Mutating a minibinder against an LprI-like domain from Croceicoccus marinus

The starting design was a 93-residue helical minibinder directed at the lysozyme inhibitor LprI-like N-terminal domain-containing protein of Croceicoccus marinus. No binder here was made or tested, and all structures and binding effects are predictions.

Target sequence: MATQAGPCADAVTQTDLNLCSMKEYEAADAELNAAWRDLRDVAKQRGMSDSLLKAQRAWIAFRDAHCETVAARYAGGSIVPLIANRCMTELTEARSAQLRELAHTN

Starting design: FSEDTDFDGMSAEEIIAYFQRALAEDAPITADQLSRALAVIIRRLADNPGSASFYRRRLFHLYMIAIRAYQRGDVSESDMRDFMEAMERAYSQ

Co-folded model of the target and the binder:
Amino acid sequence: MATQAGPCADAVTQTDLNLCSMKEYEAADAELNAAWRDLRDVAKQRGMSDSLLKAQRAWIAFRDAHCETVAARYAGGSIVPLIANRCMTELTEARSAQLRELAHTN
Amino acid sequence: FSEDTDFDGMSAEEIIAYFQRALAEDAPITADQLSRALAVIIRRLADNPGSASFYRRRLFHLYMIAIRAYQRGDVSESDMRDFMEAMERAYSQ
């Protein structure tokens, strides 16, 4: 019930929920990529490109391992696309906020 | 990279590495390749319940690869729907 607007607003079947949540992740990933591009430019100006890249690689590894774990907890269905998509979206949105904050602080 | 790659002859780790390399080299990934790879890993999960966590991890990685293929236009929304339905059926058994 967290999403009131966007791709999942009208989804009622499991098939629709899987697909719409995939699109929600795609949108979150696109915003992350935009936030990354902006921060990468700032990090270059501040001489922090290496540490930023290391942090992002670690975060990607964390995201994948965490969401694998979350998906594995859901019953006899170890991987459920909906659960994976929502986990990935939540982490990706949080990371985008972090990257945007870093880009705005001087 | 070949359309007729024999995933049945590869370990699950080799299958994932194959697709990761295709993504890194911007080589095309087809819906047929993903479907065949998915079927291989699903069958191995069913045949090897003592190794379930290992194969479930590979299914998650394959799903992430499928998402990347979709994002770059290699596979359609309909292909992804079919992929996700196959994954769900495998876990409902």

The binder lay with helices 3 and 4 against the target. On helix 3, R57 formed a salt bridge with target E68, while F60, Y63, M64, I67 and Y70 covered a largely nonpolar stretch running from target C67 and A84 to M22 and Y25. Helix 4 ran from target K23, past L19, N18 and T15, to the loop at target G77.

Design 1. H61→K and Y70→H, both on helix 3, gave a predicted gain. H61 had only grazed target E68, whereas the longer, positively charged K61 formed a salt bridge with it. H70 exchanged the tyrosine's packing on target M22 for a hydrogen bond to target E26. Either new pairing with an acidic residue could have helped, and both mutations were kept.

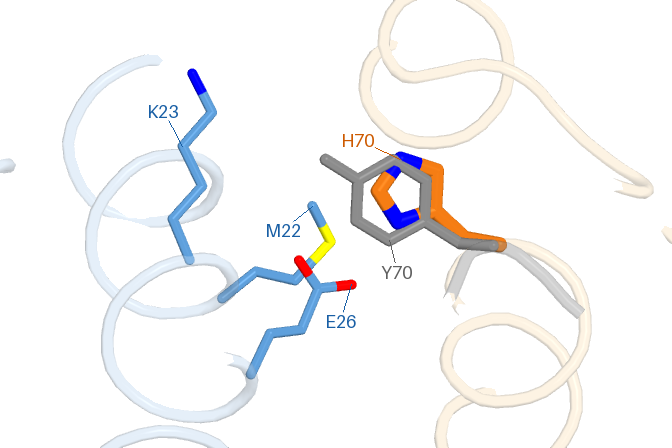
Binder Y70→H near target M22, K23 and E26, with the old side chain gray, the new one orange and target residues blue. Throughout, dashed lines are the polar contacts of just the one model drawn; the description keeps to bonds found in a majority of the models.

Design 2. With I67→A on helix 3, predicted affinity decreased sharply. Isoleucine had packed against target M22 and Y25, but alanine reached only M22. A lone methyl group probably left this hydrophobic patch underfilled, so I67 stayed.

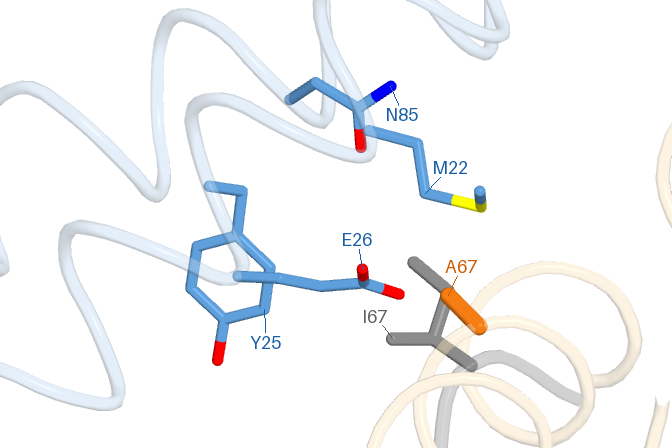
Binder I67→A with target M22, Y25, E26 and N85.

Design 3. Y63→H on helix 3 increased predicted affinity. Histidine retained the contact with target P81 and the hydrogen bond to target N85, while giving up packing on target A84 and N85. The smaller ring may have let the helix settle better, since binder H70 now reached target M22. This became the best design so far.

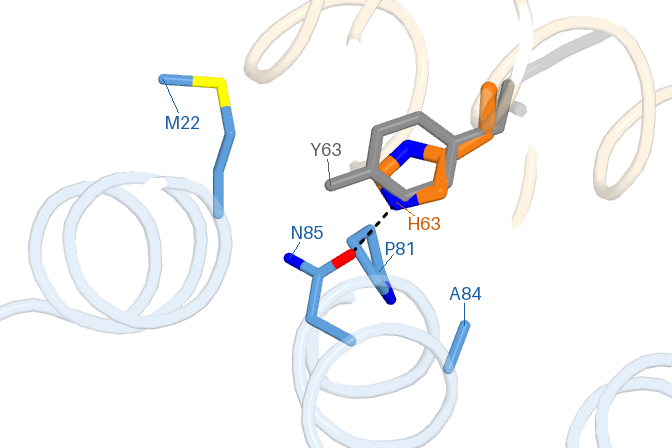
Binder Y63→H with target M22, P81, A84 and N85.

Design 4. F60→Y with H70→Y, both on helix 3, brought a large predicted loss. Y60 still touched target E68 and A84 but shifted from C67 to A71, perhaps to accommodate its hydroxyl. Y70 packed on target M22 and E26 without histidine's hydrogen bond. Either could have been responsible, and neither was kept.

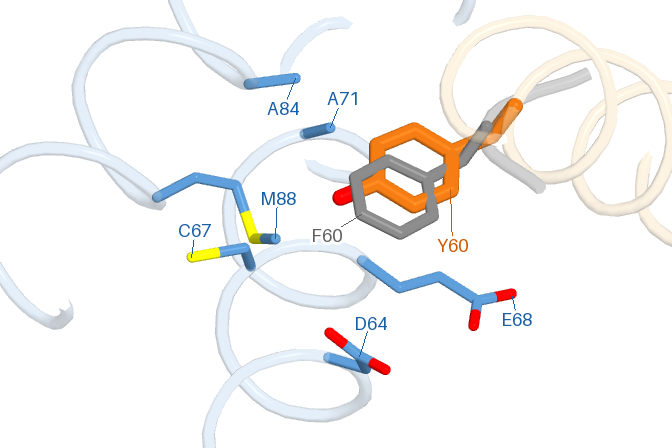
Binder F60→Y with target C67, E68, A71 and A84.

Design 5. Predicted affinity fell with M64→L on helix 3 and E88→K on helix 4. Leucine held on to target M88 but lost target A84. Lysine touched only target S78, giving up the glutamate's hydrogen bonds to target T15 and N18, whose donor groups it could not accept from. The pair was dropped.

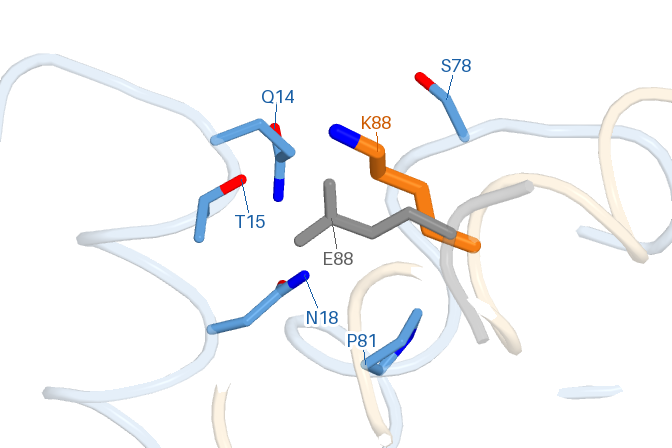
Binder E88→K with target T15, N18 and S78.

Design 6. R57→N and F60→N on helix 3 produced a steep predicted loss. N57 hydrogen-bonded to target E68 in place of the salt bridge. N60 was barely within reach of the surface around target E68 and A84, where phenylalanine had packed. Losing that broad nonpolar ring was a plausible cause, though it was not isolated.

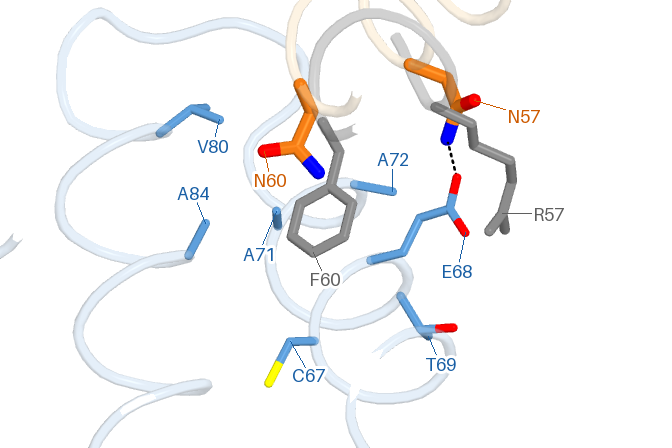
Binder R57→N and F60→N with target C67, E68, A71, A72 and A84.

Design 7. E88→L alone, on helix 4, lowered predicted affinity. Leucine packed against target Q14, S78 and P81 but could not hydrogen-bond to target T15 or N18. Nonpolar contact apparently did not repay the lost polar bonds, and design 3 remained the best design so far.

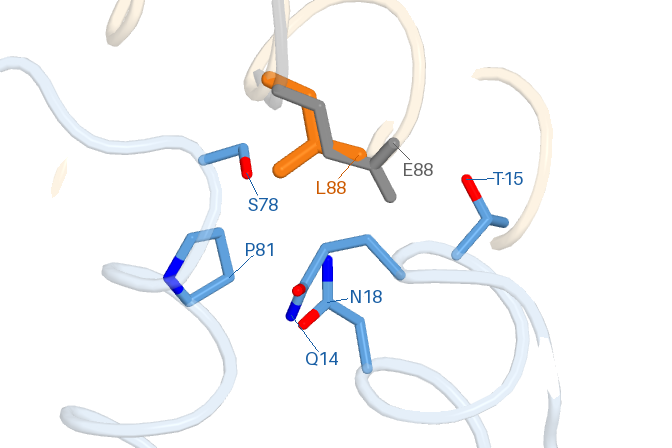
Binder E88→L with target Q14, T15, N18, S78 and P81.

Design 8. E77→Y on helix 4 left predicted affinity essentially unchanged. The salt bridge to target K23 gave way to aromatic packing on target L19, M22 and K23, and binder H70 lost its hydrogen bond to target E26. These changes may have cancelled out. E77 was retained.

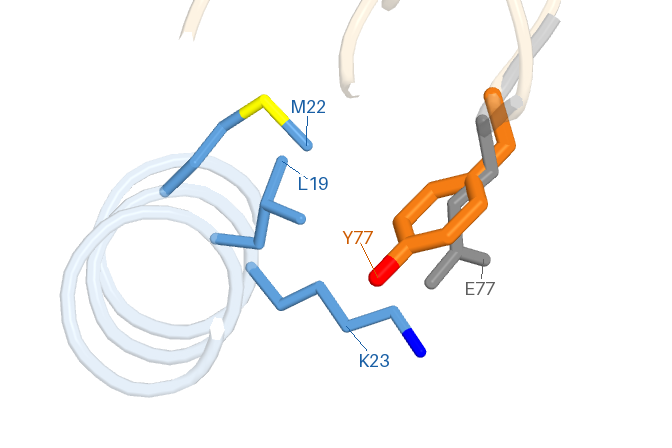
Binder E77→Y with target L19, M22 and K23.

Design 9. H63→L on helix 3 and S92→E on helix 4 yielded a predicted gain. Leucine offered target P81 a nonpolar partner but gave up the hydrogen bond to target N85. S92 had only brushed the target's G77–S78 loop, whereas the longer glutamate packed on both residues and hydrogen-bonded to S78. The credit could not be divided, and both mutations were carried forward.

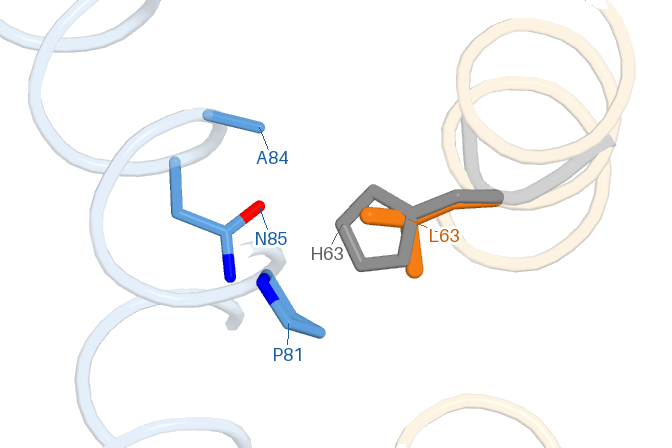
Binder H63→L with target P81, A84 and N85.

Design 10. A large predicted loss followed R81→L and E92→L on helix 4. L81 still packed on target T15 and L19 but lacked the salt bridge that arginine had by now formed with target D16. L92 made no lasting contact with the target. Removing both polar attachments probably loosened this helix, and the pair was discarded.

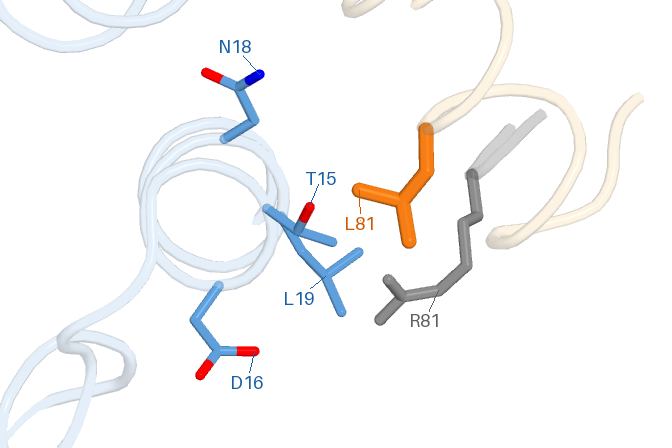
Binder R81→L with target T15, D16 and L19.

Design 11. I67→L on helix 3 with Y91→H on helix 4 greatly decreased predicted affinity. Leucine kept target M22 and Y25 but lost E26. Y91 had packed on target G77, V80 and P81, with a backbone-to-backbone hydrogen bond to G77, while H91 touched only target S78. The smaller ring may have released the loop, though the differently branched leucine could also have contributed.

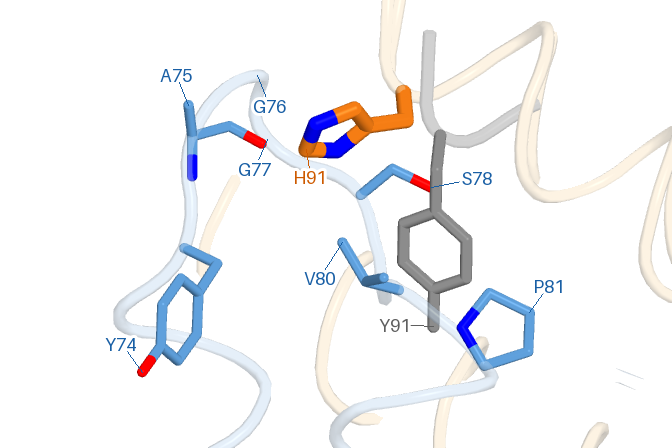
Binder Y91→H with target G77, S78, V80 and P81.

Design 12. R57→Q on helix 3 and E92→S on helix 4 made little difference to predicted affinity. Q57 packed on target E68 without a salt bridge, and S92 hydrogen-bonded to the backbone of target S78. Neither charge therefore seemed essential, perhaps because binder K61 still paired with target E68 and serine still held the loop. Design 9 stayed the best design so far.

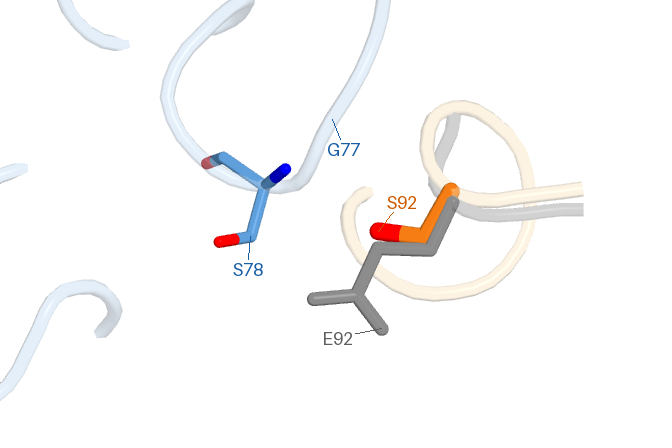
Binder E92→S with target G77 and S78.

Design 13. L63→H and Q71→R on helix 3 resulted in a predicted loss. H63 regained the hydrogen bond to target N85. R71 merely packed on target E26, losing the glutamine's hydrogen bonds to target E26 and D29, and binder R68 lost its salt bridge to that aspartate. Arginine may have fitted this network poorly despite its complementary charge, but the reversal at 63 could also explain the result.

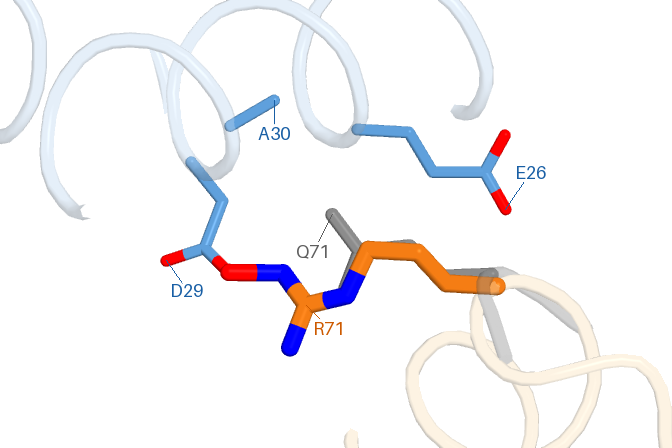
Binder Q71→R with target E26, D29 and A30.

Design 14. Predicted affinity dropped steeply with I67→T and H70→W on helix 3. Threonine touched only target M22, much as alanine had. Tryptophan spread over target M22, K23 and E26 without the hydrogen bond to E26, and binder Q71 lost its hydrogen bonds too. An underfilled patch beside an oversized ring was one possible explanation.

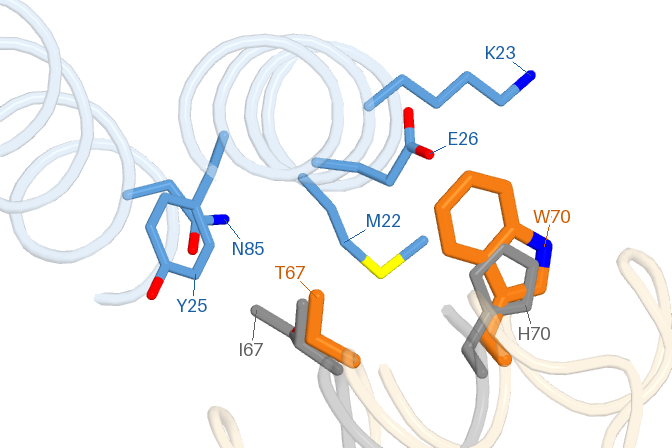
Binder I67→T and H70→W with target M22, K23, Y25 and E26.

Design 15. E88→S on helix 4 decreased predicted affinity. Serine kept a hydrogen bond to target N18 and contact with target S78 but no longer reached target T15. Polarity alone seemed insufficient without the glutamate's length and two accepting oxygens.

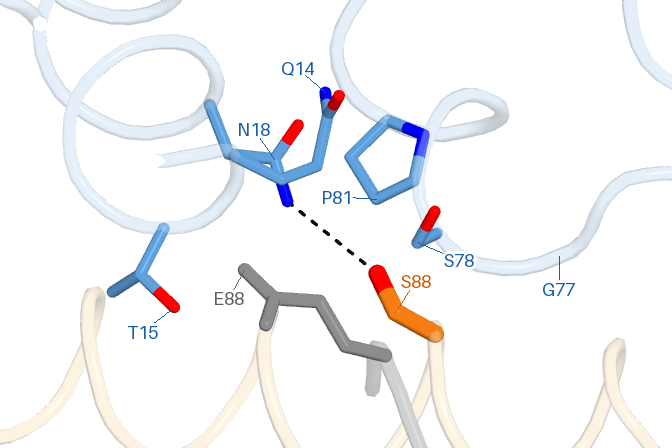
Binder E88→S with target T15, N18 and S78.

Design 16. R57→Q with F60→Q on helix 3 led to a large predicted loss. Q57 had no stable target contact. Q60 still touched target E68 and A84, but replaced packing on target C67 with a hydrogen bond to its backbone. Because R57→Q had been tolerated in design 12, the missing aromatic ring was the likelier cause.

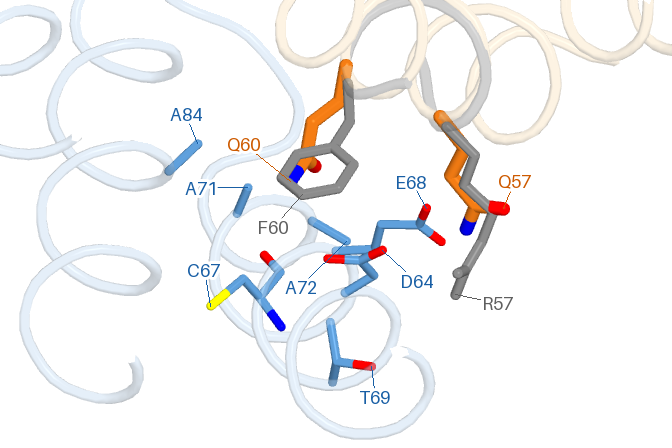
Binder R57→Q and F60→Q with target C67, E68 and A84.

Design 17. M84→V and E88→M on helix 4 reduced predicted affinity greatly. The shorter valine kept target N18 and L19 but lost M22 and P81. Binder M88 packed on target Q14, T15 and S78 without the glutamate's hydrogen bonds. The loss exceeded those from single mutations at 88, hinting that methionine's reach at 84 also mattered.

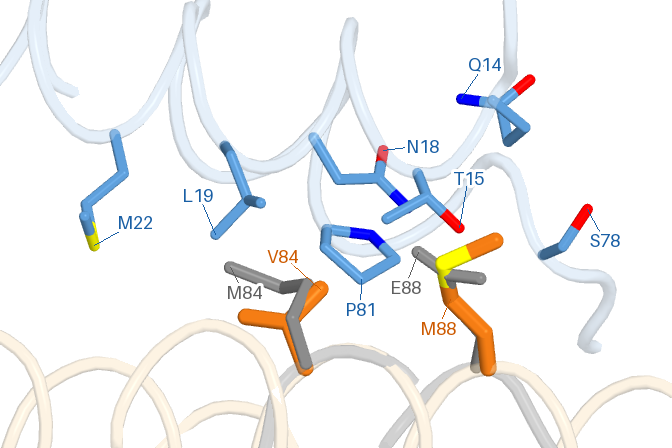
Binder M84→V and E88→M with target T15, N18, L19, M22, S78 and P81.

Design 9 was the best overall, carrying H61→K, Y63→L, Y70→H and S92→E. It showed a large predicted gain over the start, with a confidently modelled interface.

Final design: FSEDTDFDGMSAEEIIAYFQRALAEDAPITADQLSRALAVIIRRLADNPGSASFYRRRLFKLLMIAIRAHQRGDVSESDMRDFMEAMERAYEQ

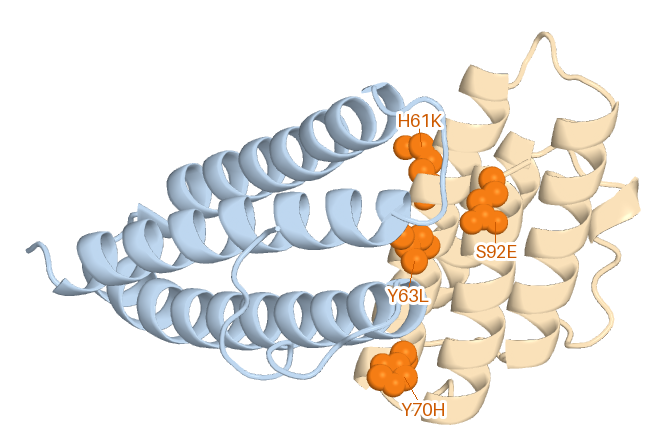
The final complex, with the target pale blue, the binder pale orange and side chains that differ from the start as orange spheres.

Against this target, the predictions favor a well-filled hydrophobic core with polar contacts around it. The clearest single-mutation evidence supports binder I67 over target M22 and Y25, binder E88 bonding to target T15 and N18, and a side chain smaller than tyrosine at binder 63, beside target P81. Paired mutations suggest keeping the binder's aromatic F60 against target C67 and A84, its long M84 across target L19 and P81, and its Y91 on the target's G77 loop.

Around that core, the favored designs placed binder K61, H70, Q71 and R81 against target E68, E26, D29 and D16 respectively, although none was varied alone. Binder 57 tolerated glutamine, 77 tolerated tyrosine, and 92 accepted either glutamate or serine. The predictions argue against shrinking binder I67, making position 60 polar, or replacing E88 with a short, nonpolar or positive side chain. They also caution against trading the binder's hydrogen bonds at 70 and 71 for bulk.